# How a Minibinder Meets Arsenite Methyltransferase: Mutations One Question at a Time

The surface covered here belongs to a bacterial arsenite methyltransferase, an enzyme that adds methyl groups to arsenic. Much of the patch is greasy, built from helices that present phenylalanine and leucine. Beside them are loops and strand ends that offer aromatic rings, a histidine and several positively charged side chains. The binder is an 82-residue minibinder that lays strands and one long helix across this patch. Everything said below about binding comes from computer models; neither the structures nor the outcomes have been measured.

Target sequence: MRKISDLFFFRFKYVCPRWLCFTFDNVFRKLLQDPYKILRPYIKKGDAVLDVGPGIGYFTIPLAEMVGKNGLVIAADIQEKMLMAIKKRAQRIGMKQRITLQLASSDSLNIKSKIDFILAFWMVHEVPDKARFFSQLHSLLKKNGKFLMVEPKFHVSSKKFVQALDYALEAGFALEGSPGISLSRAALFIKKTEK

Starting binder sequence: MAKEIEFKGELVIEITEEEIRIGPKGKVKDDKKMFARYTIKPGKDGKPVLSPYINPETVKDPEFKEDLEKIAKFLREKLKKM

Modelled complex:
Amino acid sequence: MRKISDLFFFRFKYVCPRWLCFTFDNVFRKLLQDPYKILRPYIKKGDAVLDVGPGIGYFTIPLAEMVGKNGLVIAADIQEKMLMAIKKRAQRIGMKQRITLQLASSDSLNIKSKIDFILAFWMVHEVPDKARFFSQLHSLLKKNGKFLMVEPKFHVSSKKFVQALDYALEAGFALEGSPGISLSRAALFIKKTEK
Amino acid sequence: MAKEIEFKGELVIEITEEEIRIGPKGKVKDDKKMFARYTIKPGKDGKPVLSPYINPETVKDPEFKEDLEKIAKFLREKLKKM
Repeated sequence: MRKISDLFFFRFKYVCPRWLCFTFDNVFRKLLQDPYKILRPYIKKGDAVLDVGPGIGYFTIPLAEMVGKNGLVIAADIQEKMLMAIKKRAQRIGMKQRITLQLASSDSLNIKSKIDFILAFWMVHEVPDKARFFSQLHSLLKKNGKFLMVEPKFHVSSKKFVQALDYALEAGFALEGSPGISLSRAALFIKKTEK
Repeated sequence: MAKEIEFKGELVIEITEEEIRIGPKGKVKDDKKMFARYTIKPGKDGKPVLSPYINPETVKDPEFKEDLEKIAKFLREKLKKM
């Protein structure tokens, strides 16, 4: 099944030989990031999910499909224009009822809901106060809820990733695993206690 | 003639008739700033041959370099099936 996200991120500037462009486009989409393969293990129908720093919603839309009609995706971003782009996409495909758009400030997500799963994909390196950020995520997450942190290898060294990981541990998260995600460093956390 | 794949507003893959480029948004065409270039040329038997170049000035992290090398290997395998 062709996903709407493939059409949205796909831009033609020049004519490319059809067989070559089709072959490598399909290869790179599968190689880089398949939201369903990355996220499916963590999402149940009916879940409340937080997508922090979603951009124009590359993961937001697949998350909305996964949580189903009785689930909820909160897309939280500091940039209002990103949230407006998600709103238009959600309306166009009939999913606006599952997606809540939250304008965050530099120091607060402004979210009161309890969350089953949190995704922070390629955005933690942009957060100025990581201790406050992870503390807020921990407070929002339900007991036994999971938080997937993913950072790009081209911006975030192993040393910097470990520093971010340490902030998450200090906020009360327990490290559960390190899933393999292309071109990225990843840590899967779980909230074992309410503090 | 180019086809661009953009992810999260940060990473761009540009595909042309002759090469695939991977780089930061806005820098993928800049040889000094891009991460990798995978050039496709005809071989002696007319079948395509992949010539990878990983930019040592922008790709200093060994784990990132390894990922870019795995992409070269994967592309070579796909070219053999064509």

In the starting design, binder Phe7 and Leu11 meet the target's Trp122, and Leu11 also meets target Phe154. On the binder's helix, Asp61 and Glu63 form salt bridges with target Arg185, while Asp67 forms one with target Lys153. Each candidate below changes the working design, which is the best version so far. As you read each question, try to predict the answer.

## E10M

Q: Binder Glu10 sits on strand 2. It lies against target Phe154 and hydrogen-bonds to target His155, but it is also close to target Glu126, which carries the same negative charge. Does E10M make this binder stickier to the target?

A: Yes, stickier, by prediction. Met10 now touches the target's Trp122, His125, Pro152, Phe154 and His155. A likely reason is that an uncharged, greasy side chain suits these neighbors and removes the repulsion from Glu126. E10M joins the working design.

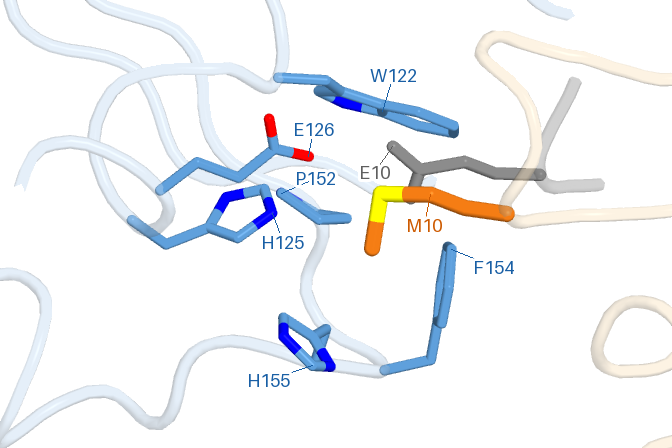
E10M in close-up, with the old side chain gray, the new one orange, and target residues including Trp122, Glu126, Phe154 and His155 in blue. Throughout, dashed lines are the polar contacts of just the one model drawn; the text counts only contacts that most of the models share.

## T16G/E63K

Q: Binder Thr16, on strand 2, only grazes target Leu20. Binder Glu63, on the helix, rests against target Lys153 and forms a salt bridge with target Arg185. Is the T16G/E63K variant a weaker or stronger partner for the target?

A: Weaker, it appears, and the predicted drop is large. The model finds no placement it trusts, so new contacts cannot be read. Lys63 would probably set positive charge against the positive Arg185 and Lys153, but the two mutations came together and their shares are unknown. The working design stays as it was.

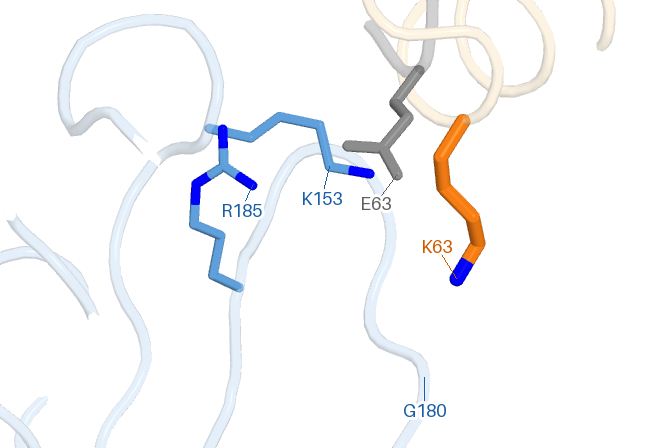
E63K in close-up, with target Lys153 and Arg185.

## I40T

Q: Binder Ile40, on strand 4, lies against target Cys16. Is the effect of I40T on affinity positive, negative, or null?

A: Negative, the model predicts. Thr40 keeps no lasting contact with the target. The binder also shifts, and its Ile13 loses touch with target Leu32. Threonine is smaller and more polar than isoleucine, which probably makes it a poorer match for this spot. Ile40 is kept.

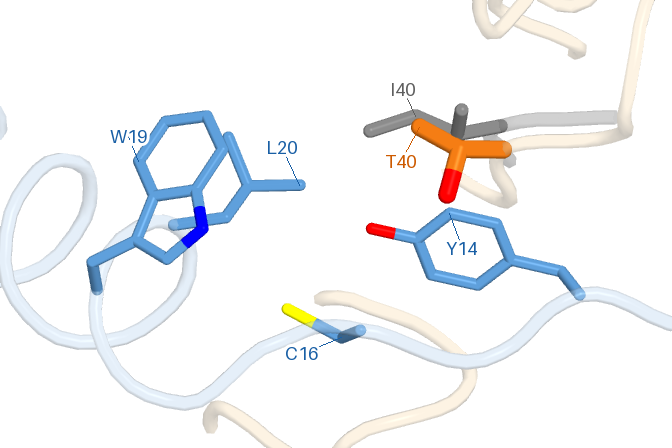
I40T in close-up, with target residues including Cys16 and Trp19.

## P48I

Q: Binder Pro48, on strand 5, also touches target Cys16. Is the P48I variant worth synthesizing if my goal is tighter binding?

A: Probably not; predicted binding looks unchanged. Ile48 has no lasting contact with the target, so the old touch on Cys16 was perhaps worth little. The working design keeps Pro48.

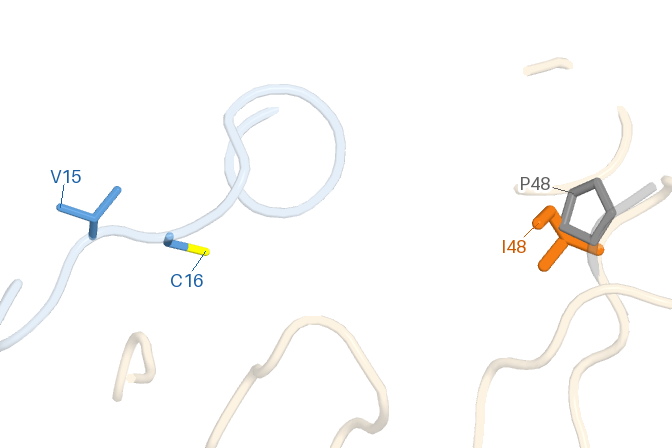
P48I in close-up, with target Val15 and Cys16.

## L11G

Q: Binder Leu11, on strand 2, presses against target Trp122 and Phe154. Glycine has no side chain beyond a hydrogen. Is the L11G variant a poorer binder of the target than the working design?

A: Yes, a much poorer binder, according to the prediction. The model no longer settles on a reliable placement. The likely reason is size: glycine has nothing with which to cover the two aromatic residues. Leu11 stays.

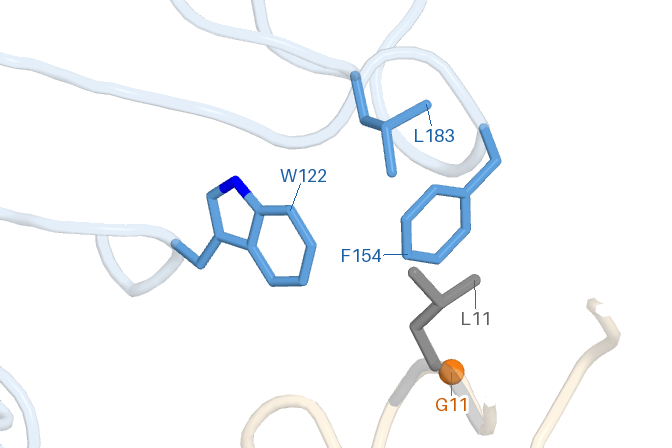
L11G in close-up, with the variant laid onto the earlier design's pose, beside target Trp122, Phe154 and Leu183.

## L11N/L79Q

Q: Here Leu11, with its contacts to target Trp122 and Phe154, becomes asparagine. At the same time binder Leu79, on the helix, which lies against target Trp19, becomes glutamine. Does L11N/L79Q strengthen or weaken the complex with the target?

A: It weakens the complex, and by a wide margin in the prediction. Again there is no dependable placement from which to read contacts. Both mutations swap a greasy side chain for a polar one, which probably suits aromatic neighbors less well, but this candidate cannot say which swap matters more. Neither is carried forward.

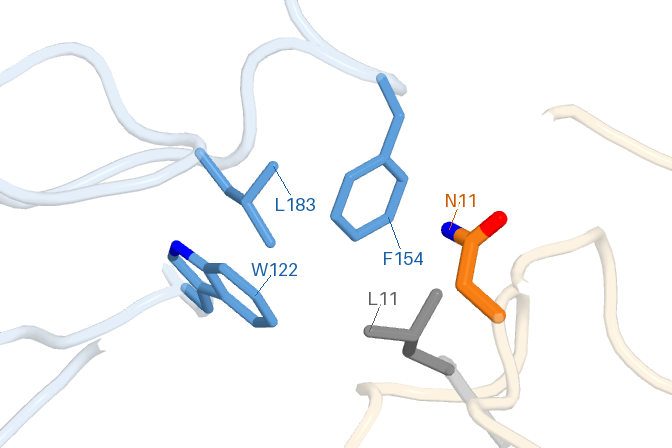
L11N in close-up, with target Trp122, Phe154 and Leu183.

## K8N/I13V

Q: Binder Lys8, in a loop, touches target Phe121 and Trp122, and its side chain hydrogen-bonds to the backbone of target Gly53 and Phe121. Binder Ile13, on strand 2, rests against target Phe28 and Leu32. Does K8N/I13V make this binder stickier to the target?

A: Yes, it is predicted to be stickier. The binder shifts a little. Asn8 keeps the hydrogen bond to the backbone of Phe121 and the contact with Trp122, and it gains a hydrogen bond to target Arg29. Val13 still meets Phe28 but no longer Leu32. Trading a positive side chain for a neutral polar one near Arg29 may help, though the pair cannot be split here. Both mutations enter the working design, which now carries Asn8, Met10 and Val13.

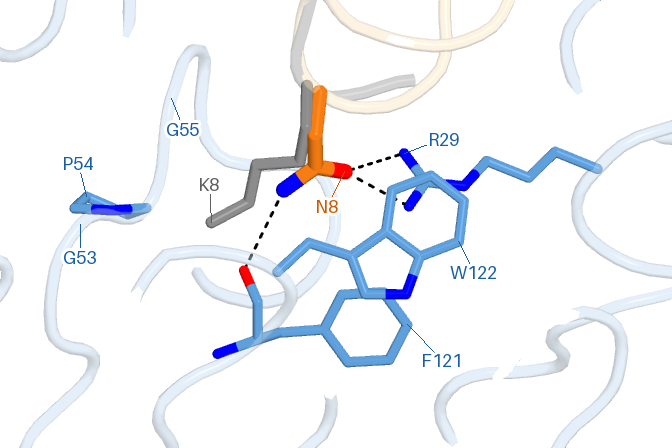
K8N in close-up, with target residues including Arg29, Phe121 and Trp122.

## L68I

Q: Binder Leu68, on the helix, makes only slight contact with target Leu183. Is the L68I variant a weaker or stronger partner for the target?

A: Weaker, it appears from the prediction. Yet Ile68 makes the same slight contact with Leu183, so the contacts do not explain the loss. Leu68 remains.

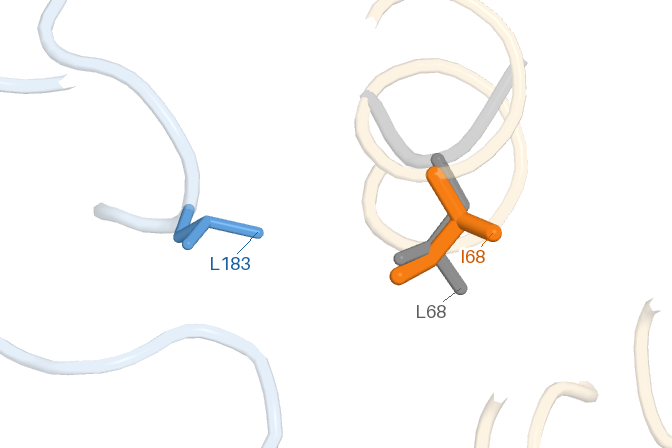
L68I in close-up, with target Leu183.

## F7V

Q: Binder Phe7, on strand 1, reaches four target residues: Arg29, Leu32, Gln33 and Trp122. Is the effect of F7V on affinity positive, negative, or null?

A: Negative, with a large predicted loss. Val7 keeps Arg29 and Trp122 but gives up Leu32 and Gln33. The binder shifts, and its Ile5 comes away from target Phe28. Valine is smaller and has no ring, so it probably covers too little of this site. Phe7 stays.

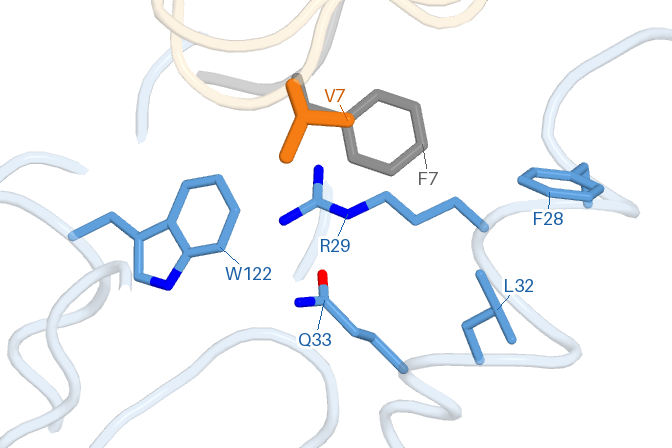
F7V in close-up, with target residues including Arg29, Leu32, Gln33 and Trp122.

## P48V

Q: Position 48 returns. In the current working design, binder Pro48 has no lasting contact with the target. Is the P48V variant worth synthesizing if my goal is tighter binding?

A: Probably not; the prediction shows binding about level. Val48 has no lasting contact either, which fits a position that contributes little. Pro48 is kept.

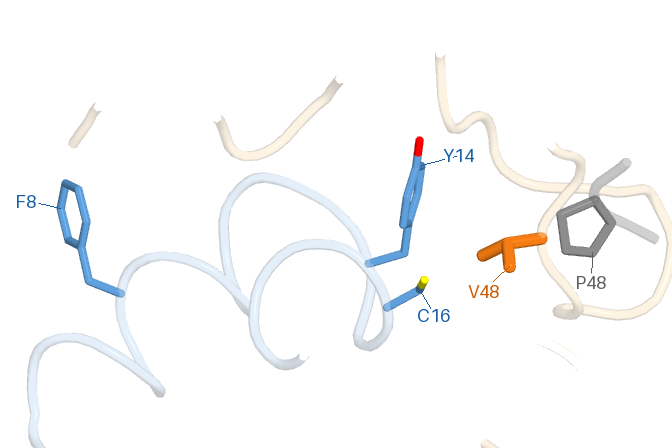
P48V in close-up, with target Phe8, Tyr14 and Cys16.

## P48Y/M82D

Q: Pro48, still without a steady partner on the target, becomes tyrosine. Binder Met82, at the very end of the chain, lies against target Cys16 and becomes aspartate. Is the P48Y/M82D variant a poorer binder of the target than the working design?

A: No, it is predicted to be an equivalent binder. The binder shifts: Tyr48 now touches target Pro17, and Asp82 rests against target Trp19. New contacts do not always bring a gain, and a small benefit from one mutation could be hiding a small cost from the other. The working design does not change.

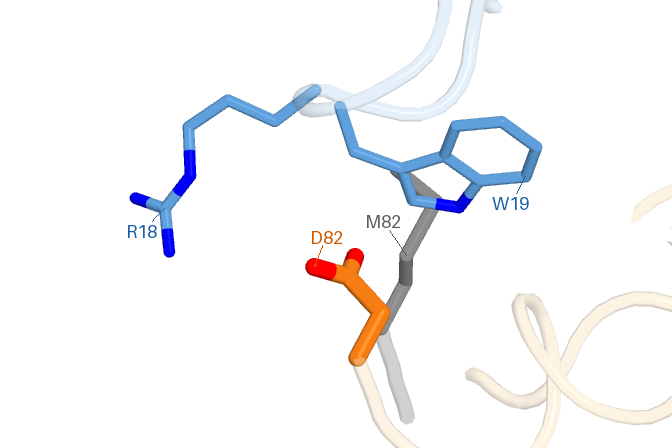
M82D in close-up, with the old binder laid onto the new pose, beside target Arg18 and Trp19.

## F7R

Q: Phe7, with its contacts to target Arg29, Leu32, Gln33 and Trp122, is now replaced by a long, positively charged side chain. Does F7R strengthen or weaken the complex with the target?

A: It weakens the complex, and the predicted effect is large. Arg7 holds no steady contact, and the binder is placed differently on the target. A positive charge is probably unwelcome near Arg29 and among greasy neighbors. Phe7 stays.

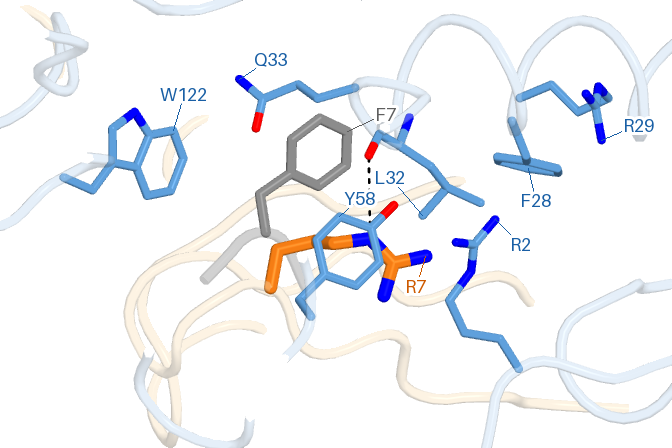
F7R in close-up, with target residues including Arg29, Leu32, Gln33 and Trp122.

## N8G

Q: Binder Asn8 hydrogen-bonds to target Arg29 and to the backbone of target Phe121, and it lies against target Trp122. Does N8G make this binder stickier to the target?

A: No, less sticky, the model predicts. Gly8 just brushes Arg29 and Trp122, and both hydrogen bonds are gone. With no polar side chain, glycine cannot replace them, which is the likely cause. Asn8 is retained.

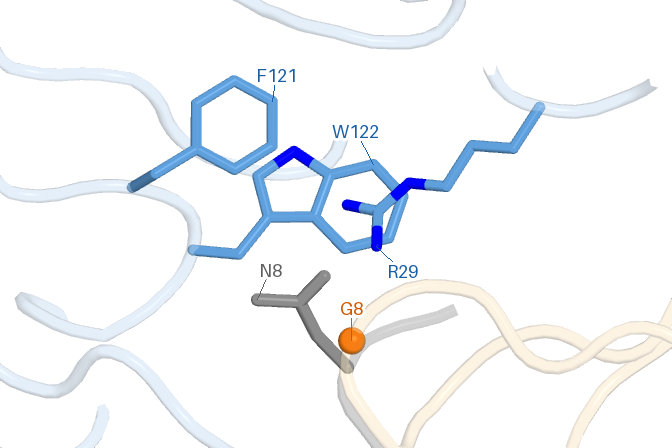
N8G in close-up, with target Arg29, Phe121 and Trp122.

## G46Y/F74I

Q: Binder Gly46, on strand 5, makes a faint contact with target Ser5. Binder Phe74, on the helix, rests against target Leu31. Is the G46Y/F74I variant a weaker or stronger partner for the target?

A: Apparently neither, by prediction. Tyr46 has a faint contact with target Arg11, and Ile74 lightly touches target Leu31 and Leu32. Elsewhere, binder Lys78 gains Leu31 and binder Leu79 gains target Trp19. These gains may offset the weaker contact at position 74. Neither mutation is adopted.

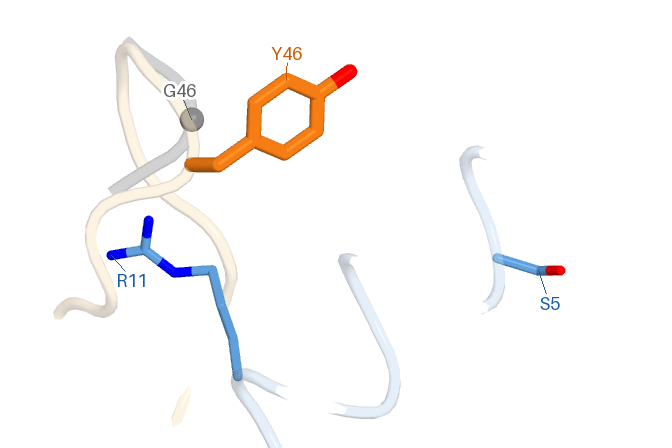
G46Y in close-up, with target Ser5 and Arg11.

## M10W

Q: Binder Met10 touches target His125, Pro152, Phe154 and His155. Tryptophan is also greasy, but larger and aromatic. Is the effect of M10W on affinity positive, negative, or null?

A: Negative, and the predicted loss is large. Trp10 still has plenty of neighbors: Trp122, His125, Glu126, Phe154 and His155. But the binder shifts, and some contacts elsewhere change hands. Asn8 loses its hydrogen bond to Arg29, Ile5 loses Phe28, and Ile71 loses Leu32, while Ile5, Ile15 and Ile20 pick up others. Tryptophan's bulk is probably too much for this spot. Met10 stays.

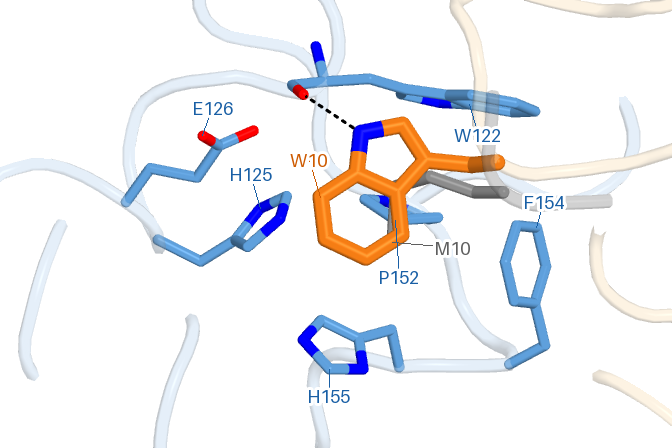
M10W in close-up, with target residues including Trp122, Glu126, Pro152 and Phe154.

## L11Q/L79A

Q: Leu11, still against target Trp122 and Phe154, becomes glutamine. Leu79, which has no steady contact in the working design, becomes alanine. Is the L11Q/L79A variant worth synthesizing if my goal is tighter binding?

A: No, it probably binds much worse, the prediction says. The model offers no placement firm enough to show new contacts. Polar glutamine is likely a poor substitute beside two aromatic residues, though the change at 79 may also play a part. Both leucines stay.

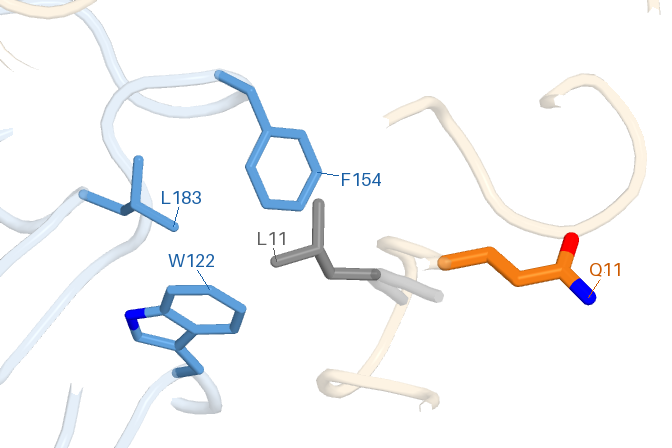
L11Q in close-up, with target Trp122, Phe154 and Leu183.

## F7L/M82L

Q: Phe7, with its four target neighbors, becomes leucine, which is greasy but has no ring. Met82, against target Cys16, also becomes leucine. Is the F7L/M82L variant a poorer binder of the target than the working design?

A: Yes, a poorer binder, by prediction. Leu7 keeps Arg29 and Trp122 but loses Leu32 and Gln33. Leu82 moves to target Arg18, and binder Leu79 gains Trp19. The smaller side chain at 7 may be to blame, but the pair leaves that open. Neither mutation is kept.

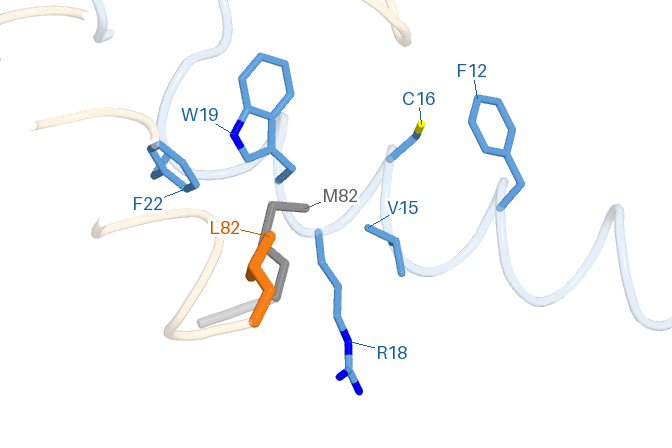
M82L in close-up, with target residues including Cys16, Arg18 and Trp19.

## M10T/F74K

Q: Met10, with its contacts to target His125, Pro152, Phe154 and His155, becomes threonine. Phe74, against target Leu31, becomes lysine. Does M10T/F74K strengthen or weaken the complex with the target?

A: It does neither, as far as the model can tell. Thr10 touches Trp122 and Phe154, and Lys74 still lies against Leu31. The binder shifts, so that Phe7 gains target Phe28 while Ile5 loses it. Those changes may roughly cancel out. The working design stands.

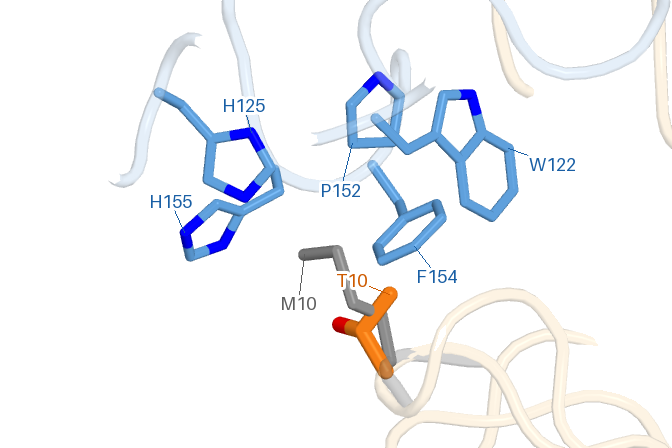
M10T in close-up, with target residues including Trp122, His125, Phe154 and His155.

## The best design

The overall best is the starting design with K8N, E10M and I13V. It is predicted to bind far better than the start, though whether it binds at all is unknown.

Final binder sequence: MAKEIEFNGMLVVEITEEEIRIGPKGKVKDDKKMFARYTIKPGKDGKPVLSPYINPETVKDPEFKEDLEKIAKFLREKLKKM

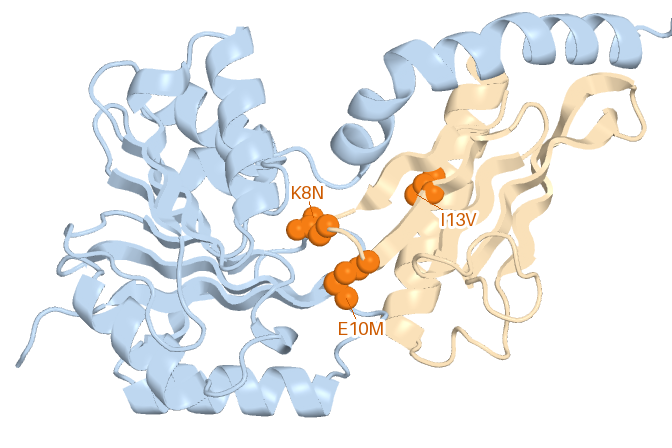
The whole final complex, with the target pale blue, the binder pale orange, and the side chains that differ from the start shown as orange spheres.

## What this target wants from a binder

The predictions favor a large aromatic side chain at position 7, facing target Arg29, Leu32, Gln33 and Trp122. Valine and arginine there each cost a great deal, and leucine did no better than a loss when paired with M82L.

At position 11 they favor leucine against target Trp122 and Phe154. Glycine alone is enough to ruin the prediction; asparagine and glutamine fail too, but only alongside changes at 79.

Position 10 suits an uncharged side chain of moderate size. Methionine beats glutamate, tryptophan is a large step back, and threonine holds level in company with F74K. At position 8, asparagine is favored over glycine; its edge over lysine is seen only together with I13V, whose own value is unresolved.

Isoleucine is preferred to threonine at 40, and leucine to isoleucine at 68, the latter for no visible reason. On the helix, it seems wise to keep negative charge facing target Lys153 and Arg185. E63K supports this only in part, because it came with T16G, and Asp61 and Asp67 were never varied.

Position 48 looks tolerant, so it is a poor place to seek gains. What to avoid, then, is lost bulk at 7 or 11, positive charge near target Arg29, and too much bulk at 10.